The target was a CoA-binding protein from Desulfovibrionaceae.

Target sequence: MQHPIHTPAFWQGIRTIAIVGAKDKPHSDVDRVGRYLIAAGFTVIPVHPARKEVWGLPAYPTLLEVQEQVDMVNLFRAPQYCLDHAQEVLRMSNRPKVFWMQLGISNSAVPPLLTPHSIVVVENRCSMVVHAEATGGRAAPHGAFAIDAMKKPS

Starting minibinder sequence: EEELEMSPLDREFARLLRRLAERAPASRLSPAAMAELYALFLASGFDRRIFDRYYPGAYEAYRRRRRRR

The predicted pose of the binder on its target:
């Protein structure tokens, strides 16, 4: 049985991704993943306590100040901060359905807090890698599974 | 033939490309499909040499499409 994050259907249900810890320092992990998600067609909302803009997009100091619907939180903060952000998610007016701790980031206190609220928790996975593998790297969205759809017809 | 010293994210990227190429090798992708795949990852700032290992010709296909007339 395949975890849902590896399916195109999972990613088709995600339009808006809030990136916590967002910064555009060239070649940093968050910069590279953030740029991928933008290029893949997601609406990206940078969240950082001190930055007003990341990737040319308005940034918010906390998740609680984001007024748009957020489908997924992609967290690029050290593991000791994960629980604080998970608690913020529970206070949001429009809760995301996915809380994604990025590659190298996990916190075992987060799944018991969030999964009772029907929030999918992902730990220690790169959202770029999982998305690209599930969809074949095609920018969002339409039609067949991307790799199969890209096969040379002739 | 020098091995690149790779970060954990670079290793995941290389692993991703290997798995994609197993399912859809370069010989089975149209030039347009290769160019689209390359463009997606070019925006991300990864070292092109990692990509070229698994999808030779993709950069050239991308360049031709950007300059196509």
């Amino acid at each position: 049985m395949q975890h849902p994050i590896h399916t195109p259907a999972f990613w088709q249900g995600i339009r808006t991704i809030a990136i916590v810890g967002a910064k555009d320092k060239p070649h940093s992990d968050v910069d590279r993943v953030g740029r991928y998600l933008i290029a893949a067609g997601f609406t990206v909302i940078p969240v950082h306590p001190a930055r007003k803009e990341v990737w040319g997009l308005p940034a918010y100091p906390t998740l609680l100040e984001v007024q748009e619907q957020v489908d997924m939180v992609n967290l690029f903060r050290a593991p000791q901060y994960c629980l604080d952000h998970a608690q913020e998610v529970l206070r949001m007016s429009n809760r995301p359905k996915v809380f994604w701790m990025q590659l190298g980031i996990s916190n075992s206190a987060v799944p018991p807090l969030l999964t009772p609220h029907s929030i999918v928790v992902v730990e220690n996975r790169c959202s770029m890698v999982v998305h690209a593998e599930a969809t074949g790297g095609r920018a969002a969205p339409h039609g067949a599974f991307a790799i199969d759809a890209m096969k040379k017809p002739s | 033939e020098e091995e690149l010293e790779m970060s954990p994210l670079d290793r995941e990227f290389a692993r991703l490309l290997r798995r994609l190429a197993e399912r859809a090798p370069a010989s089975r992708l149209s030039p347009a499909a290769m160019a689209e795949l390359y463009a997606l990852f070019l925006a991300s700032g990864f070292d092109r040499r990692i990509f070229d290992r698994y999808y030779p010709g993709a950069y050239e296909a991308y360049r031709r499409r950007r300059r196509r007339r």

All structures and binding outcomes here were predicted computationally, and none was measured in an assay.

The first step, S44G, gave a binder expected to bind more avidly than the starting design, and it became the template. In the binder's second helix, S44 had rested against target Y36, whereas glycine only grazed R32, R35 and Y36. Binder G45 lost its backbone hydrogen bond to target H27, but binder L9 gained target V33. Removing the side chain may have let the helix end settle more comfortably.

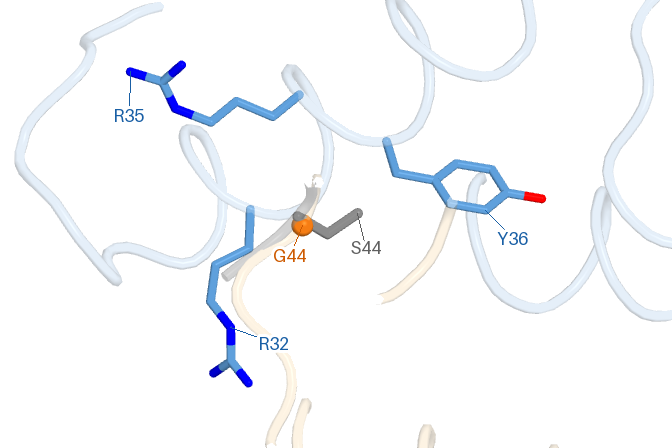
S44G beside target R32, R35 and Y36, with the old side chain in gray, the new residue in orange and the target in blue. These views use one predicted model apiece and draw its polar contacts as dashes; a bond that most other predictions lack is treated as absent in the text.

Our calculations indicated that L20R, in the first helix, strongly disfavored complex formation relative to the template. The leucine had lain lightly against target A132, E133 and I147. Arginine hydrogen-bonded to the E133 backbone, but the binder moved on the target, suggesting that a long, charged side chain did not fit the original arrangement.

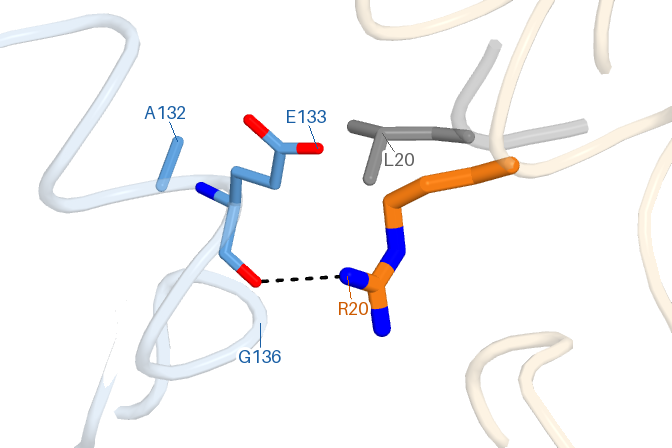
L20R near target A132, E133 and G136, with the old binder laid onto the new pose.

G44D produced much looser predicted binding than the template. Aspartate gave up glycine's light contacts with target R32, R35 and Y36 and merely brushed H27, forming no salt bridge with either arginine. With glycine ahead of both serine and aspartate, this position seemed best left without a side chain.

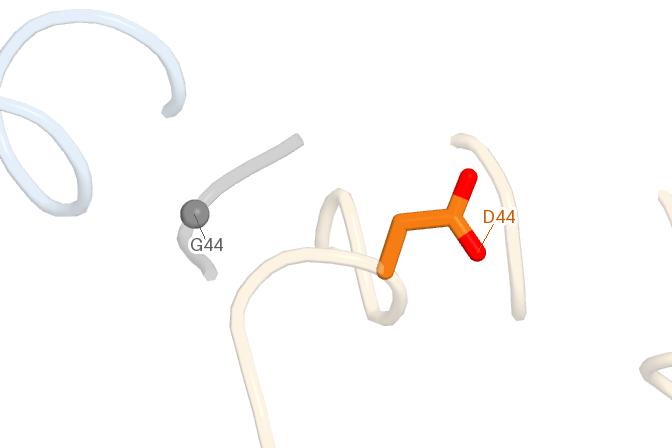
G44D, with the old binder laid onto the new pose and no target residue close enough to draw.

The binder with F41Q was expected to bind far less avidly than the template. From the second helix, F41 had pressed against target Y36 and M128. With glutamine, the binder could not be placed reliably, so there were no new contacts to interpret. A polar amide was presumably a poor replacement for a ring on this hydrophobic patch.

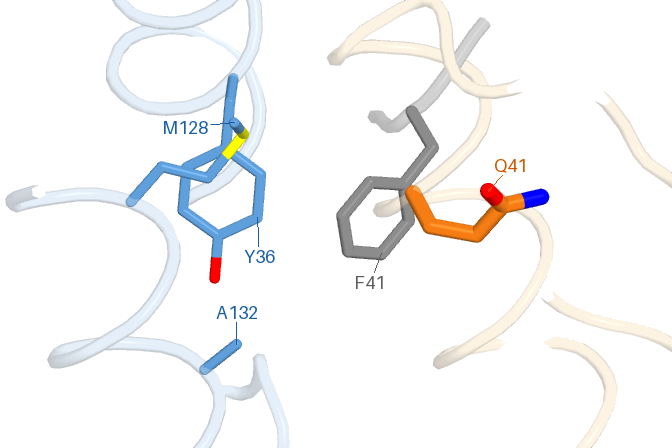
F41Q with target Y36, M128 and A132.

In the next step, the calculations indicated that D52E favored complex formation, and it joined S44G in the template. Neither acid at this third-helix position touched the target consistently, so the contacts did not explain the gain. Glutamate's greater helix propensity was one possible contribution.

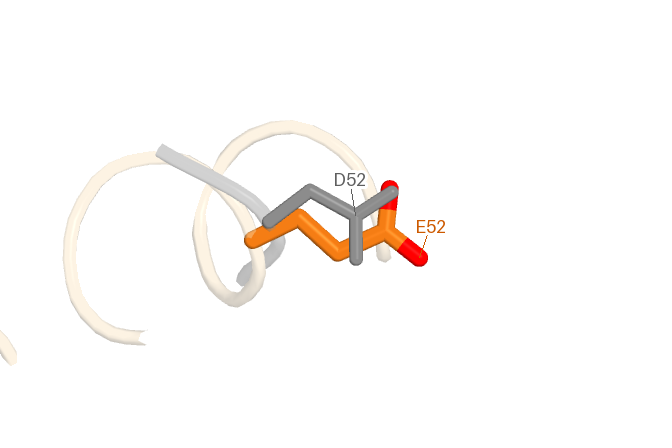
D52E, with no target residue close enough to draw.

E36W produced tighter predicted binding than the template and was also carried forward. The glutamate, in the second helix, had made no persistent contact. Tryptophan lay against target loop residues G137 and R138 and hydrogen-bonded to the G137 backbone. A glycine leaves its backbone exposed, which probably suited a flat ring bearing a hydrogen-bond donor. Binder L20 and A33 also picked up target I147 and M150, respectively, although binder R28 came near the like-charged target K151.

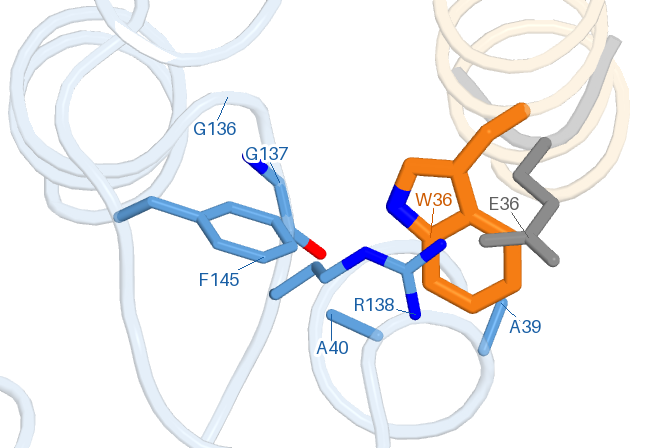
E36W with target A39, A40, G136, G137, R138 and F145.

Tried on this S44G/D52E/E36W template, L20R was predicted to bind far less avidly. Leucine had been nestled against target E133 and I147, while arginine only skimmed E133. The binder again shifted, and its L29 came away from target M150. A nearby acid was evidently not enough to make this a site for a positive charge.

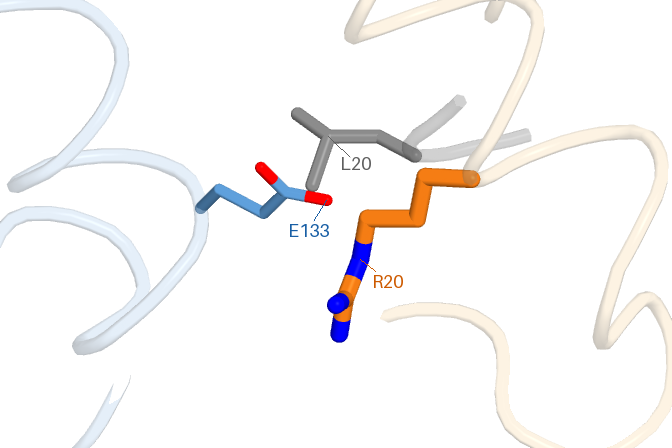
L20R beside target E133, with the old binder laid onto the new pose.

By our calculations, R23E strongly disfavored complex formation compared with the template. At the end of the first helix, R23 had formed salt bridges with target E133 and D148, lain along I147, and made backbone-mediated hydrogen bonds to E133 and K151. Glutamate kept none of these, and binder L20 lost its contacts too. The two target acids probably repelled the reversed charge.

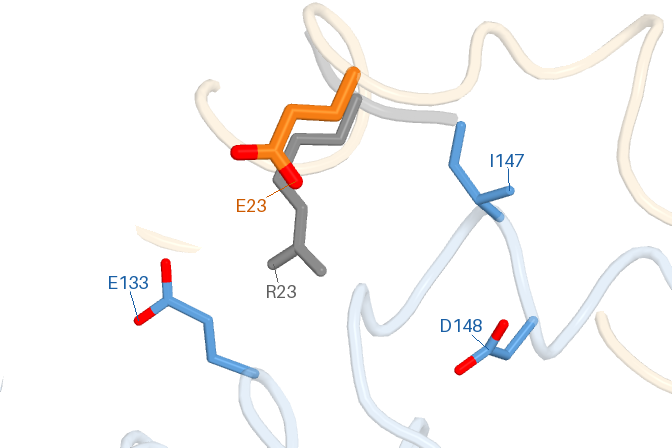
R23E with target E133, I147 and D148.

F46I produced looser predicted binding than the template. From the loop after the second helix, F46 had covered target R32 and M128, whereas isoleucine just reached R32. Binder L9 and F13 took up contact with M128, apparently without making up the loss. A broad aromatic face likely bridged the arginine and methionine better than a short, branched side chain.

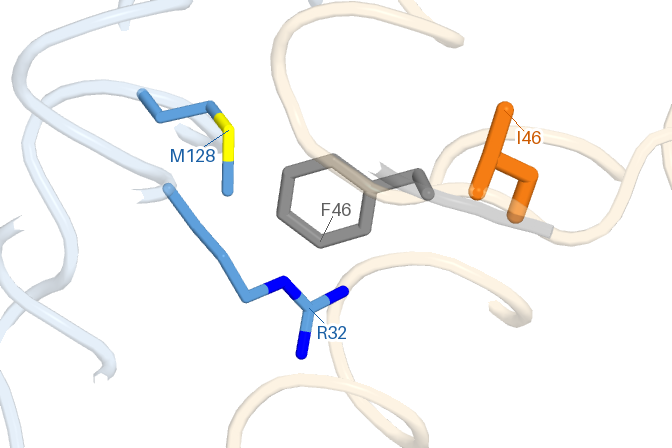
F46I with target R32 and M128.

The binder with L9I was expected to bind much less avidly than the template. Near the start of the first helix, leucine had fitted among target D29, R32, V33 and C126. Isoleucine retained only D29 and C126, and binder E12 lost target L103. Since the two residues are isomers, shape was the likely cause, with branching next to the backbone limiting how far the side chain could reach.

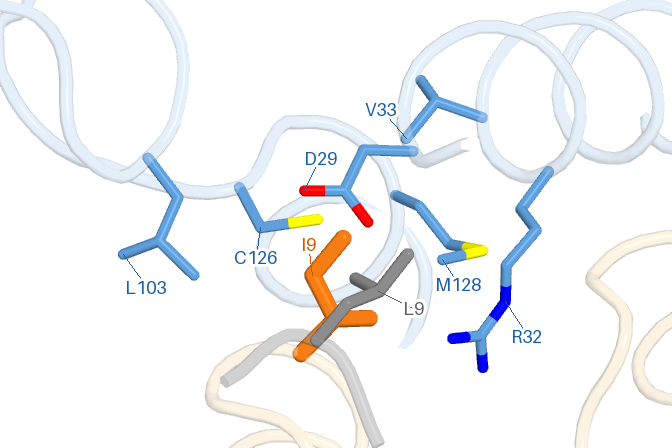
L9I with target D29, R32, V33, L103, C126 and M128.

The calculations indicated that E5D was roughly neutral toward complex formation, and the template kept its glutamate. Neither residue, in the binder's N-terminal loop, engaged the target in any lasting way, so shortening the acid presumably disturbed little.

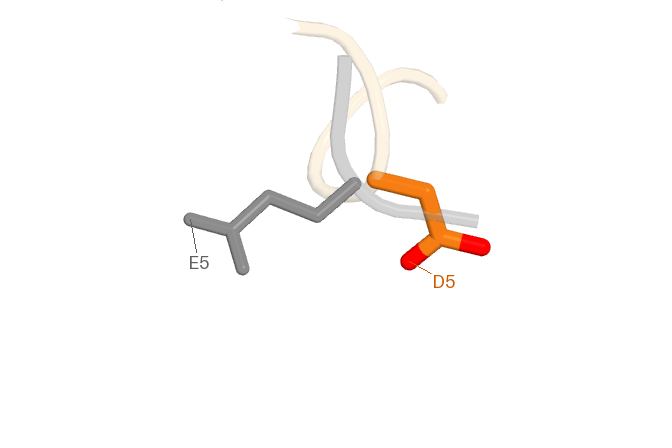
E5D, with no target residue close enough to draw.

L20H produced far looser predicted binding than the template. Histidine lost leucine's contact with target I147 and hardly met E133. The binder shifted, gaining hydrogen bonds from its S7 to target D29 and R32 while its L29 left target M150. As with arginine, a larger, polar residue seemed unable to occupy the leucine's place.

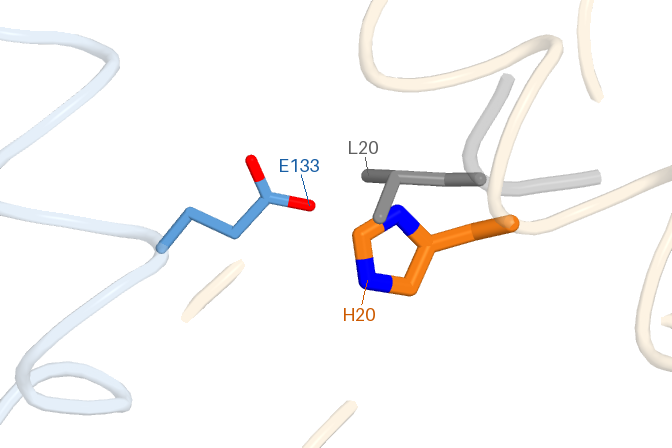
L20H beside target E133, with the old binder laid onto the new pose.

With A33E, the binder was expected to bind much less avidly than the template. Early in the second helix, the alanine had sat against target M150. Glutamate instead made glancing contact with A146 and I147, and binder L20 lost both its partners. A charged group was probably hard to accommodate beside these nonpolar residues.

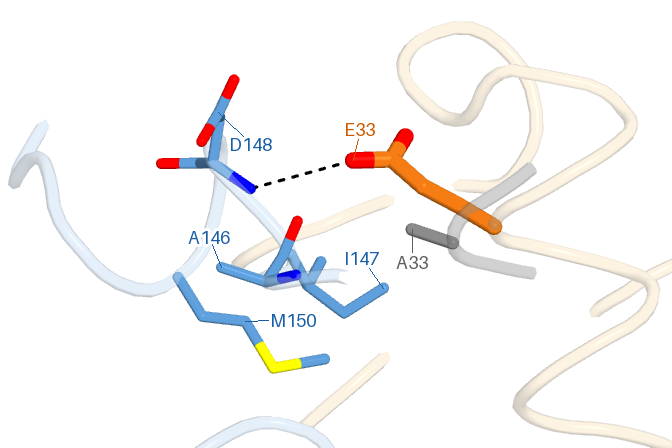
A33E with target A146, I147, D148 and M150.

Our calculations indicated that A33G disfavored complex formation relative to the template, though less severely. Glycine scarcely touched target M150, and binder L37 lost target G136, even as binder S30 and W36 found contacts with M150. Taken with the glutamate result, this suggested that alanine's methyl group was a good fit, perhaps also keeping the helix firmer than glycine could.

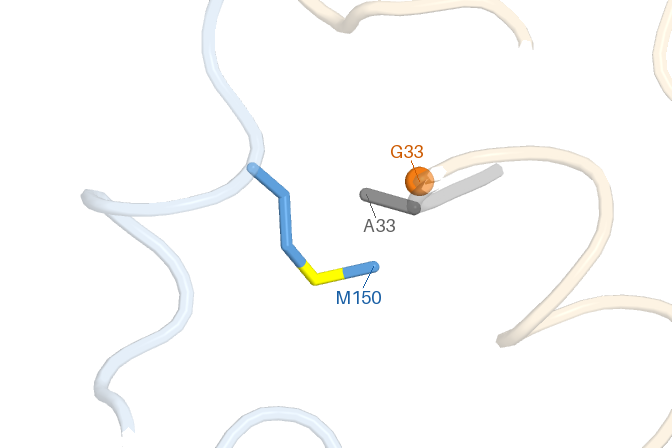
A33G beside target M150.

L37S produced much looser predicted binding than the template. This second-helix leucine had leaned on target G136, while serine made no sustained contact. The binder was displaced, and its R19 and L20 no longer rested against target E133. Leucine's bulk may have held both helices in register despite its modest direct contact.

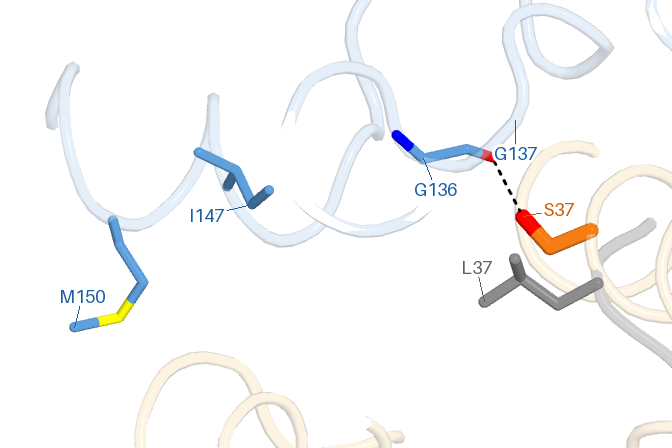
L37S with target G136, G137, I147 and M150.

The binder with L40F was expected to bind far less avidly than the template. In the second helix, leucine had contacted target Y36, A39, A40 and G137. Phenylalanine kept the first three but lost G137, and binder W36 lost its hydrogen bond to that residue. Binder W36 and L37 gained target F145, yet the larger ring appeared to have unsettled the fit against the loop.

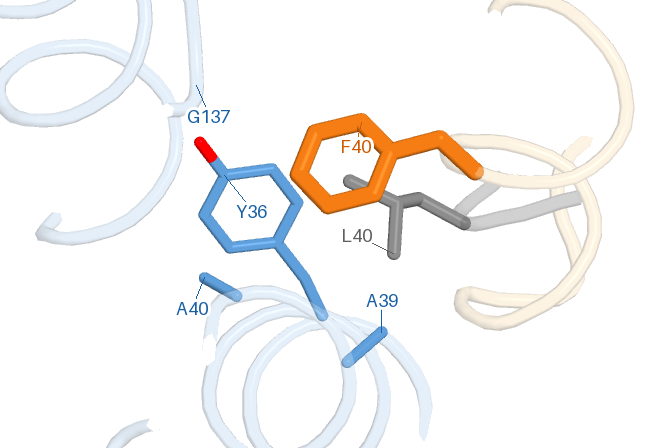
L40F with target Y36, A39, A40 and G137.

The best design overall was therefore S44G/D52E/E36W, with a confidently modelled interface and much stronger predicted binding than the starting design.

Final sequence: EEELEMSPLDREFARLLRRLAERAPASRLSPAAMAWLYALFLAGGFDRRIFERYYPGAYEAYRRRRRRR

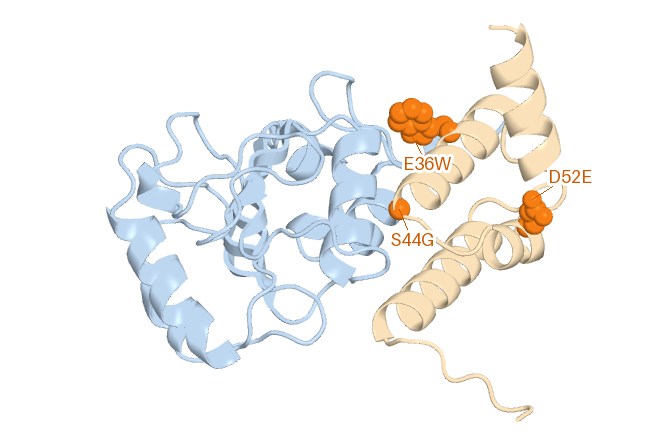
The final complex, with the target in pale blue, the binder in pale orange and the side chains that differ from the start as orange spheres.

For this target, the predictions favored closely fitted hydrophobic side chains, with charge placed where it had a partner. On the first helix, that meant binder L9 among target D29, R32, V33 and C126, binder L20 against target E133 and I147, and binder R23 pairing with target E133 and D148. The binder's D10 and R19 salt bridges, to target R32 and E133 respectively, and its L16 and L29 contacts also contributed to the modelled interface but were never varied.

On the second helix and the following loop, the predictions favored a small nonpolar residue at binder position 33 against target M150, tryptophan at 36 against the G137 loop, and leucines at 37 and 40. They favored aromatic rings at binder 41 and 46, over target Y36, M128 and R32, and glycine at 44. Glutamate at binder 52 helped without an evident contact. The changes to avoid were polar or charged residues at binder 20, 33, 37 and 41, an acid at 23 or 44, and glycine at 33. Even swaps between hydrophobic residues at 9, 40 and 46 weakened predicted binding, so shape appeared to matter as well as chemistry.